Nanobody variants against TonB

The target is the protein TonB from Kordiimonas: MKLSTALKSALVAATALFAISSQATAADTMKSWQQALLRAVSQNQSYPRAALMREIEGKAKVRLIVAADGTITAHEVIEATGNDLLDREIPKLVAKLNPLPALPEGQTDMRIVLPLEWALQ

The starting nanobody, numbered sequentially like the target, is: EVQLVESGGGVVQPGGSLRLSCAASGSPSDIGSMYWYRQAAGIERELIATITSGGSTDYVDSVKGRFTISRDNSENTMYLQMNSLRAEDTGLYYCAALVSMGGEYVLYWGQGTLVTVSS

Co-folded model of the target and the binder:
């Protein structure tokens, strides 16, 4: 076996898998897509320093409208925390989430309601 | 409306076992996928295990082979069997459920149950 032939075959397979994974970070199932969303929320939600220092807690609910390509086209605050320091984080979080991975094949859009919580632990 | 209540947390020595439960109420026929998350102090909530209504499971690498998720649809209860526990497994364990309602998905969280692994 020639090294160049094996390397070309391995690189093509790895490149194809990587390219498929990159473009198909569109989840190939709804479960994988939902996991990616929840991970992105966890990684991007912030507790504002001013709210943390004042021990301000709160709960909110936000509806996201997600297009087939993963773009968050709209959000609606269903239930605000009632505190400006926390409520200002909601549009910041939504901006950081955008874009999400594309929806699984066969999905044209998705509406999802996320509870958000800032709690002292 | 769905309510989730975790239980089964406690203090255990390294190498020990615990079984967590998550009881769901309010809409027993609408609950789809259920999840276990954990949160160590100063760290973001981490998804660790998933189970579908049909019983399909998935785990993150750090718990594969040690943790087993299961569910009892007749009691609307999900379980997490945790074996070979390590100090890094210490944290709050939350259950979550994604429920399909009226053309949208709604995520519900439990309040968490504390697991402490210490000698």
């Amino acid at each position: 076996m020639k090294l160049s032939t094996a390397l070309k075959s391995a690189l093509v397979a790895a490149t194809a898998l990587f390219a498929i994974s990159s473009q198909a970070t569109a989840a190939d199932t709804m479960k994988s897509w939902q996991q990616a969303l929840l991970r992105a929320v966890s990684q991007n939600q912030s507790y504002p320093r001013a709210a943390l220092m004042r021990e301000i807690e709160g709960k909110a609910k936000v509806r996201l409208i997600v297009a087939a390509d993963g773009t968050i086209t709209a959000h609606e605050v269903i239930e605000a925390t009632g505190n400006d320091l926390l409520d200002r984080e909601i549009p910041k979080l939504v901006a950081k989430l955008n874009p999400l991975p594309a929806l699984p094949e066969g999905q044209t859009d998705m509406r999802i309601v996320l509870p958000l919580e800032w709690a002292l632990q | 409306e769905v309510q989730l209540v975790e239980s089964g947390g406690g203090v255990v020595q390294p190498g020990g076992s615990l079984r967590l439960s998550c009881a769901a109420s309010g809409s027993p026929s609408d609950i789809g996928s259920m999840y276990w998350y954990r949160q160590a102090a100063g760290i973001e909530r981490e998804l660790i295990a998933t189970i579908t209504s049909g019983g399909s499971t998935d785990y993150v690498d750090s718990v594969k082979g040690r943790f087993t998720i299961s569910r009892d649809n007749s009691e609307n209860t999900m379980y997490l069997q945790m074996n070979s526990l390590r100090a890094e497994d210490t944290g709050l364990y939350y259950c979550a459920a994604l429920v399909s309602m009226g053309g949208e998905y709604v995520l519900y969280w439990g309040q968490g149950t504390l697991v402490t692994v210490s000698s």

All structures and outcomes here are computed, so the rankings express the predicted quality of an interface and rest on no experiment.

1. The first design combines Gly32Ser in CDR1 with Leu98Ser in CDR3, and it ranks far higher than the start. Where the binder's leucine rests against target Gln34, serine forms a hydrogen bond, a natural match for an amide side chain. Position 32 has no stable contact before or after. The pose also shifts, adding a salt bridge from binder Glu1 to target Lys61 and packing against Lys31 and Gln35 on the target helix. Neither edit can be credited alone, and both pass into the current lead.

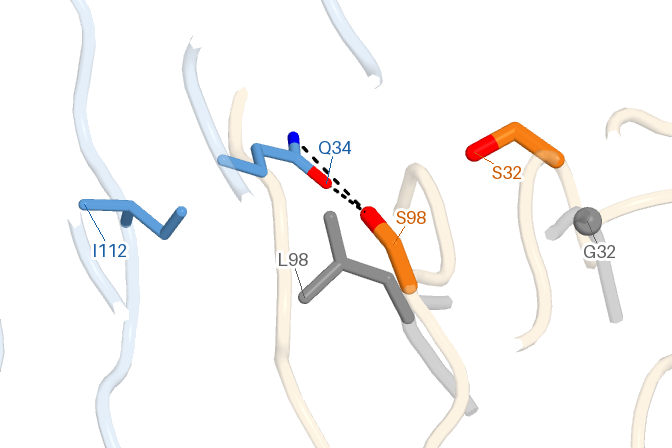
Leu98Ser and Gly32Ser with target Gln34 and Ile112, showing old side chains in gray, new ones in orange and target residues in blue. The close-ups each come from a single predicted structure, whose polar contacts are dashed; some don't hold up in repeat predictions, and the text doesn't count them.

2. Thr50Gln in CDR2 comes with Tyr108Val in CDR3, and the predicted effect is strongly negative. In the current lead, Thr50 hydrogen-bonds to target Lys31 and lies against Gln35, while Tyr108 only grazes target Pro115. The variant cannot be placed reliably. Glutamine may be too long for a spot so near the helix, but either edit could be responsible.

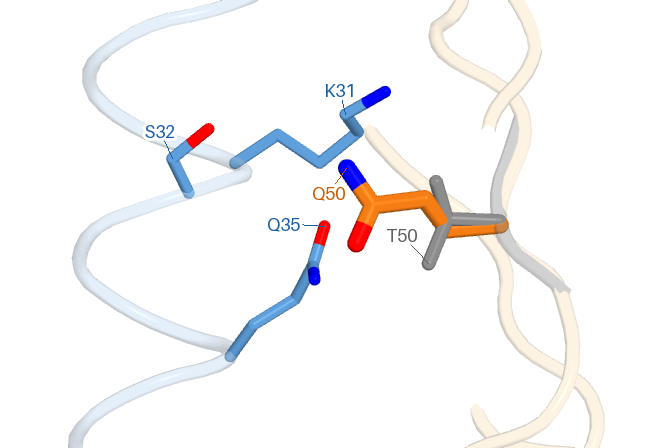
Thr50Gln laid onto the earlier pose, beside target Lys31, Ser32 and Gln35.

3. Ser33Pro in CDR1 and Leu107Glu in CDR3 are together predicted to be very harmful. Binder Leu107 normally sits among target Leu38, Ile112 and Pro115, with its backbone bonded to Val113, and binder Ser33 touches target Lys31. No dependable pose emerges. Burying a charge in that hydrophobic patch is plausibly costly, and proline may also distort CDR1.

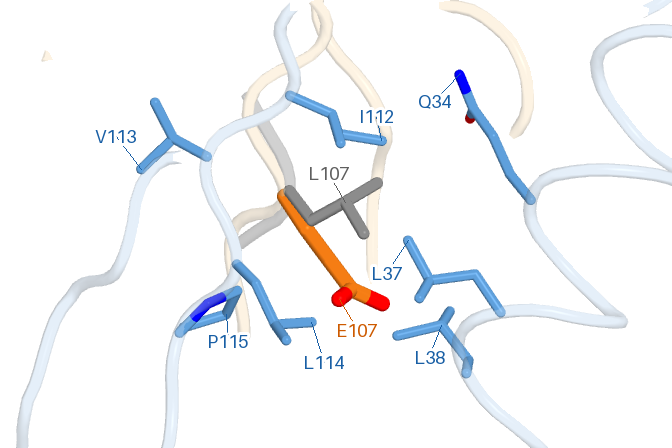
Leu107Glu laid onto the earlier pose, among target Leu38, Ile112, Val113 and Pro115.

4. With the single CDR2 edit Ser56Arg, the design ranks lower. A hydrogen bond to target Asp28 becomes a salt bridge, but binder Ser33 loses its packing against target Lys31. Pairing opposite charges apparently does not repay the cost of accommodating a long, flexible side chain, and serine stays.

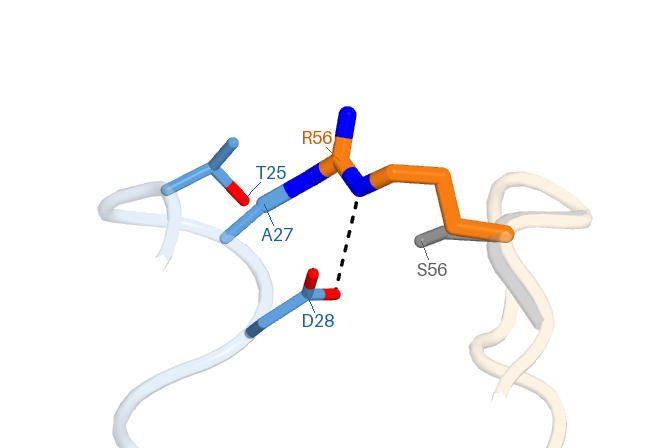
Ser56Arg near target Thr25, Ala27 and Asp28, with the old binder laid onto the new pose.

5. Next, Asp58Ser in CDR2 accompanies Ser98Leu in CDR3, a pair computed to be highly unfavorable. In the current lead, Asp58 only brushes target Lys31 and Gln35, while Ser98 makes a hydrogen bond to target Gln34 that a leucine side chain cannot. With no trustworthy pose for the variant, the contacts cannot tell us which edit matters.

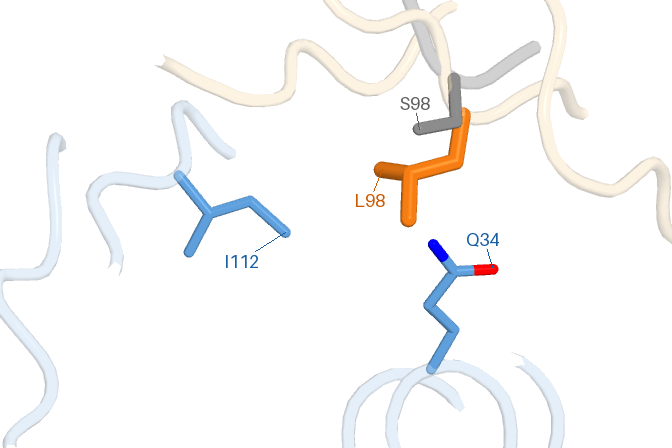
Ser98Leu with target Gln34 and Ile112.

6. Two neighboring CDR3 edits, Gly103Lys and Glu104Asp, give a design that ranks far lower. Aspartate keeps the salt bridges to target Arg63 and Arg111, though its packing moves from Arg111 to Val113. Lysine, like glycine, hardly reaches Arg111. Elsewhere, contacts with target Lys31 and Gln35 are lost. The shorter acid may tug the binder out of position, or lysine may be unwelcome near the arginines.

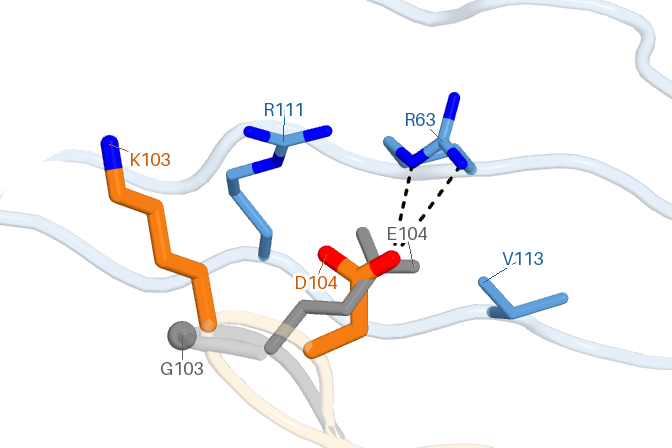
Glu104Asp and Gly103Lys with target Arg63, Arg111 and Val113.

7. Asp58Tyr, alone in CDR2, has a large negative predicted effect. The aspartate makes only glancing contact with target Lys31 and Gln35, yet the tyrosine variant has no reliable placement. Those contacts explain little, although a bulky ring may fit poorly beside the helix.

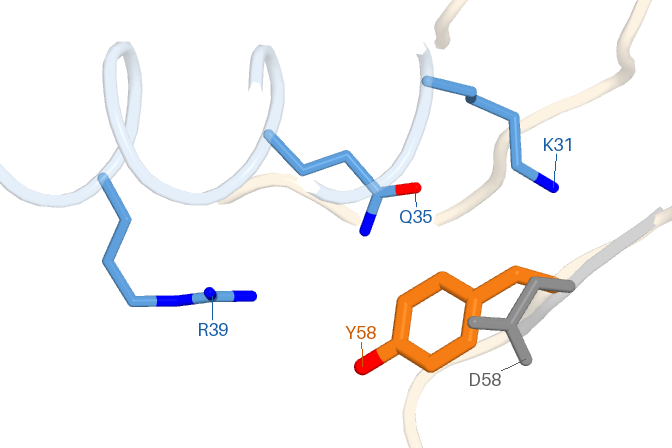
Asp58Tyr laid onto the earlier pose, near target Lys31, Gln35 and Arg39.

8. The CDR3 edit Tyr105Leu ranks far below the current lead. Tyrosine lies against target Met30, Met110 and Ile112, whereas leucine keeps only Met110 of these and picks up Gln34. The backbone hydrogen bonds to target Arg111 and Val113 survive, but the binder shifts and gives up contacts with Lys31 and Gln35. In this particular pose, the ring seems to brace the binder between the target's helix and strand.

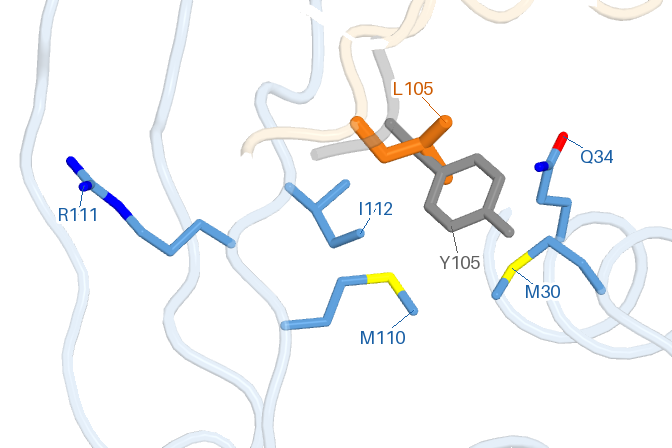
Tyr105Leu among target Met30, Gln34, Met110 and Ile112.

9. Tyr35Ala in CDR1 is predicted to be helpful. The tyrosine presses against target Lys31 and Gln35 and hydrogen-bonds to Gln34, while alanine scarcely reaches Gln35. Meanwhile, binder framework residue Glu44 gains a hydrogen bond to target Ser42. Removing the ring may let the binder settle more comfortably along the helix, so a side chain that makes contacts can still be a hindrance. This design becomes the current lead.

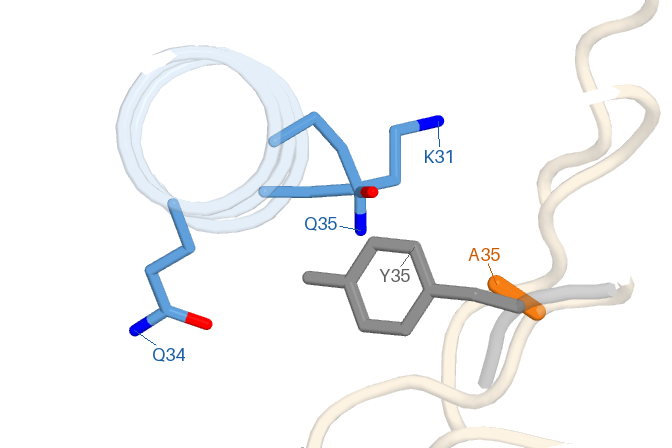
Tyr35Ala facing target Lys31, Gln34 and Gln35.

10. Gly103Ala and Glu104Ile, both in CDR3, are computed to be strongly unfavorable. Binder Glu104 forms salt bridges with target Arg63 and Arg111, which isoleucine cannot do, and the variant finds no convincing pose. Losing the charge is a likely cause, though the loop may also need the flexibility of Gly103, which itself only skims Arg111.

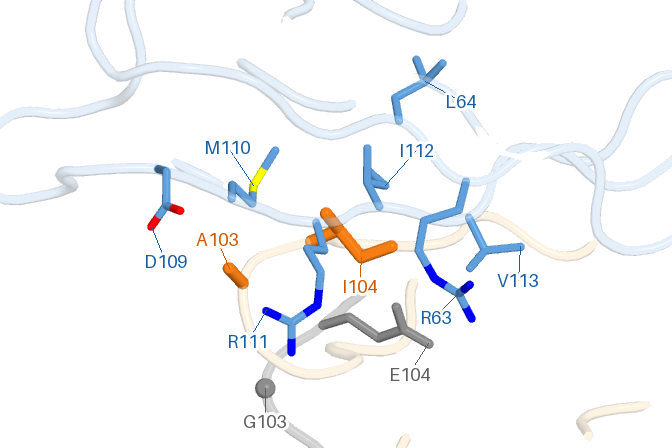
Glu104Ile and Gly103Ala laid onto the earlier pose, near target Arg63, Arg111 and Val113.

11. Pairing Ser56Arg in CDR2 with Leu107Tyr in CDR3 is predicted to be very harmful. Arginine again bridges to target Asp28. Tyrosine keeps the leucine's contacts and adds target Gln34, Leu37 and Leu114, but the pose moves, and binder Glu1, Glu44 and Leu47 lose their links to target Lys61, Ser42 and Gln35. The ring may overfill its site, although Ser56Arg already ranks lower by itself and could share the blame.

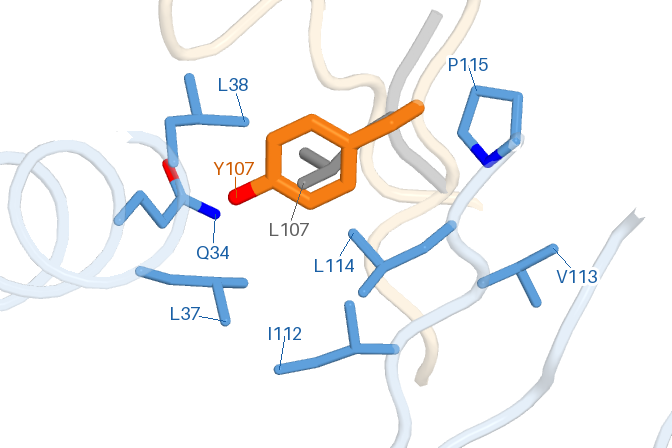
Leu107Tyr among target Gln34, Leu37, Leu38, Ile112, Leu114 and Pro115.

12. Pro28Thr in CDR1 joins Ser98Leu in CDR3, and the design ranks higher. Position 28 has no lasting contact either way. Leu98 trades the hydrogen bond to target Gln34 for packing against Gln34 and Leu37. As the pose shifts, binder Ser33 hydrogen-bonds to Gln34 and binder Ala35 meets target Leu38, while the salt bridge to Lys61 is among the contacts lost. Leucine may suit this setting now that position 35 is small, but its effect cannot be separated from that of removing the proline. Both edits enter the current lead.

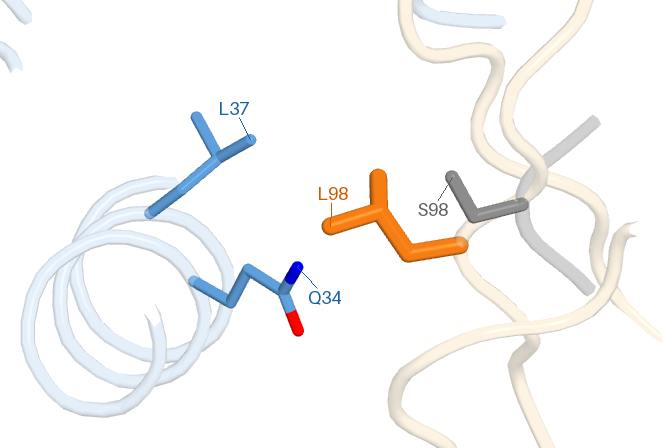
Ser98Leu beside target Gln34 and Leu37.

13. Asp58Leu in CDR2 with Val106Thr in CDR3 is predicted to be harmless, ranking about level. In the current lead's shifted pose, Asp58 forms a salt bridge with target Arg39, and leucine exchanges this for packing against Gln35. Threonine, similar in shape to valine, keeps the contact with target Val113. The salt bridge thus looks replaceable, but neither edit is carried forward.

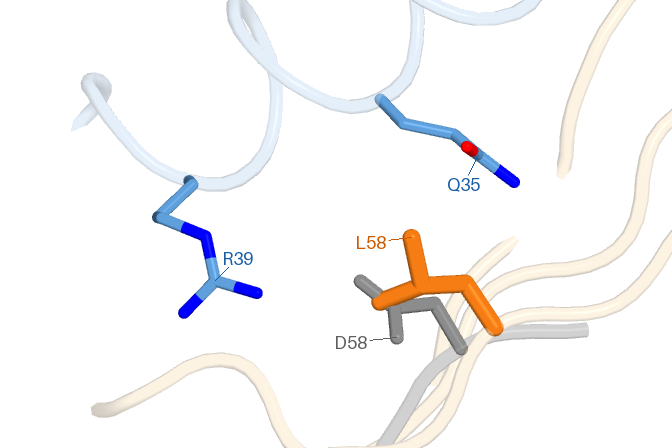
Asp58Leu with target Gln35 and Arg39.

14. For Tyr105Ile and Val106Ile in CDR3, the predicted effect is roughly neutral. Ile105 preserves the packing against target Trp33 and Met110 and the backbone bonds to the strand, and Ile106 still rests on target Val113. The tyrosine's hydrogen bond to target Gln34 disappears, but binder Ser100 supplies one, perhaps in compensation. The current lead is unchanged.

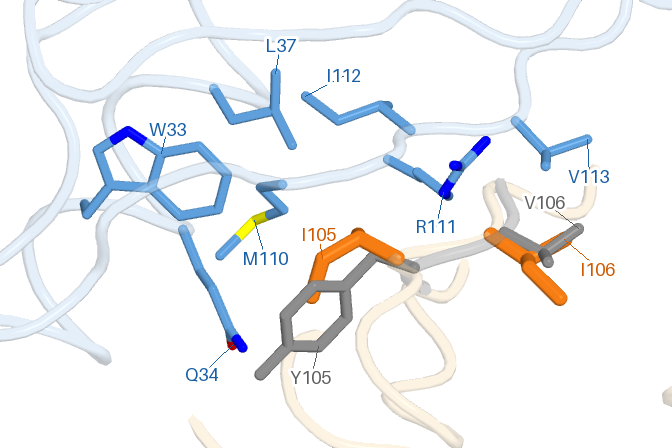
Tyr105Ile and Val106Ile with target Trp33, Gln34, Met110 and Val113.

15. Ser33Arg in CDR1 plus Ser56Gly in CDR2 is computed to be unfavorable. Arginine abandons the serine's partner, target Gln34, to hydrogen-bond with Gln35 and the Lys31 backbone and lie against Leu38. Binder Ala35 and Thr50 both lose Leu38, which suggests that arginine displaces its neighbors. Glycine drops the faint contacts of Ser56 and may also loosen CDR2.

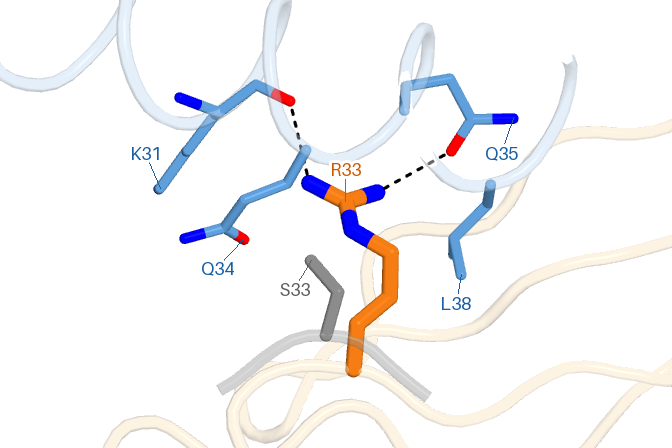
Ser33Arg along target Lys31, Gln34, Gln35 and Leu38.

16. A design with Ser32Ala in CDR1 and Tyr105Leu in CDR3 ranks about the same as the current lead, which is retained. Position 32 grazes target Gln34 in both. Leu105 loses the hydrogen bond to Gln34 but holds on to target Trp33, Met110 and the backbone pairing. The contrast with design 8 suggests that the need for a ring depends on the pose and the surrounding residues.

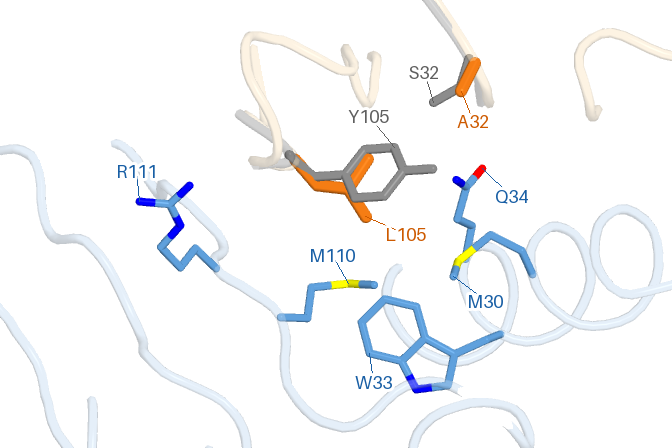
Tyr105Leu and Ser32Ala with target Met30, Trp33, Gln34 and Met110.

17. Ser32Tyr in CDR1 and Glu104Asp in CDR3 have a strongly negative predicted effect. Tyrosine gains packing against target Lys31 and Gln34, but binder Ser33 and Ala35 lose their hold on Gln34 and Leu38. Aspartate keeps the salt bridge to target Arg63 while its packing slides from Arg111 to Val113, as in design 6. That repetition casts suspicion on the shorter acid, though it is never tested alone.

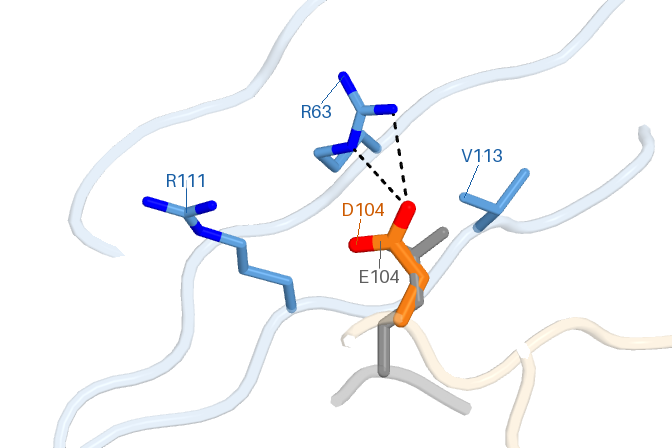
Glu104Asp with target Arg63, Arg111 and Val113.

The best overall is design 12, which ranks far higher than the start and has a confidently predicted interface. It carries Pro28Thr, Gly32Ser and Tyr35Ala, with position 98 back at leucine: EVQLVESGGGVVQPGGSLRLSCAASGSTSDISSMAWYRQAAGIERELIATITSGGSTDYVDSVKGRFTISRDNSENTMYLQMNSLRAEDTGLYYCAALVSMGGEYVLYWGQGTLVTVSS

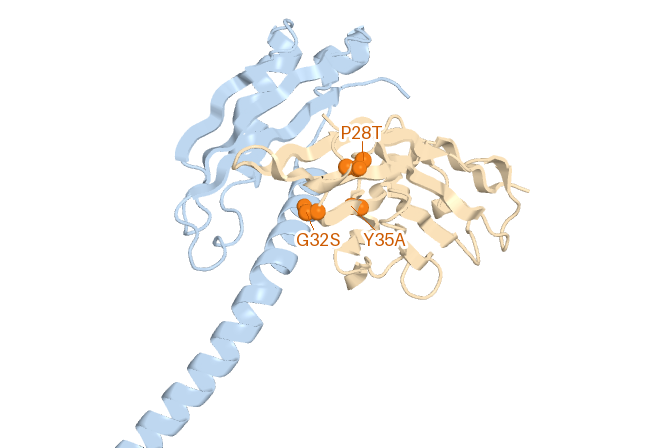
The whole final complex, with the target in pale blue, the binder in pale orange and side chains that differ from the start as orange spheres.

Against this target, the predictions favor a CDR3 that pairs its backbone with the strand at Arg111 and Val113, using binder positions 105 and 107. Position 105 takes a sizable hydrophobic side chain, with tyrosine the safest across poses, and 106 accepts the beta-branched valine, threonine or isoleucine. Leucine is preferred at 107, against target Val41, Leu114 and Pro115, and glutamate at 104, facing target Arg63 and Arg111. Every design replacing either ranks far lower, though always with a second edit present.

Along the target helix, the predictions favor small binder residues at 33 and 35, a serine to bond with target Gln34 and an alanine to meet Leu38. Binder Leu98 covers target Gln34 and Leu37, while binder Tyr37, Leu47 and Thr50 gather around Leu38. The predictions argue against arginine at 56 and tyrosine at 58 and, less certainly, against bulk at 32, 33 or 50, a shortened or uncharged residue at 104, and a charge or ring at 107. An added contact is worth having only if the rest of the modelled interface can accommodate it.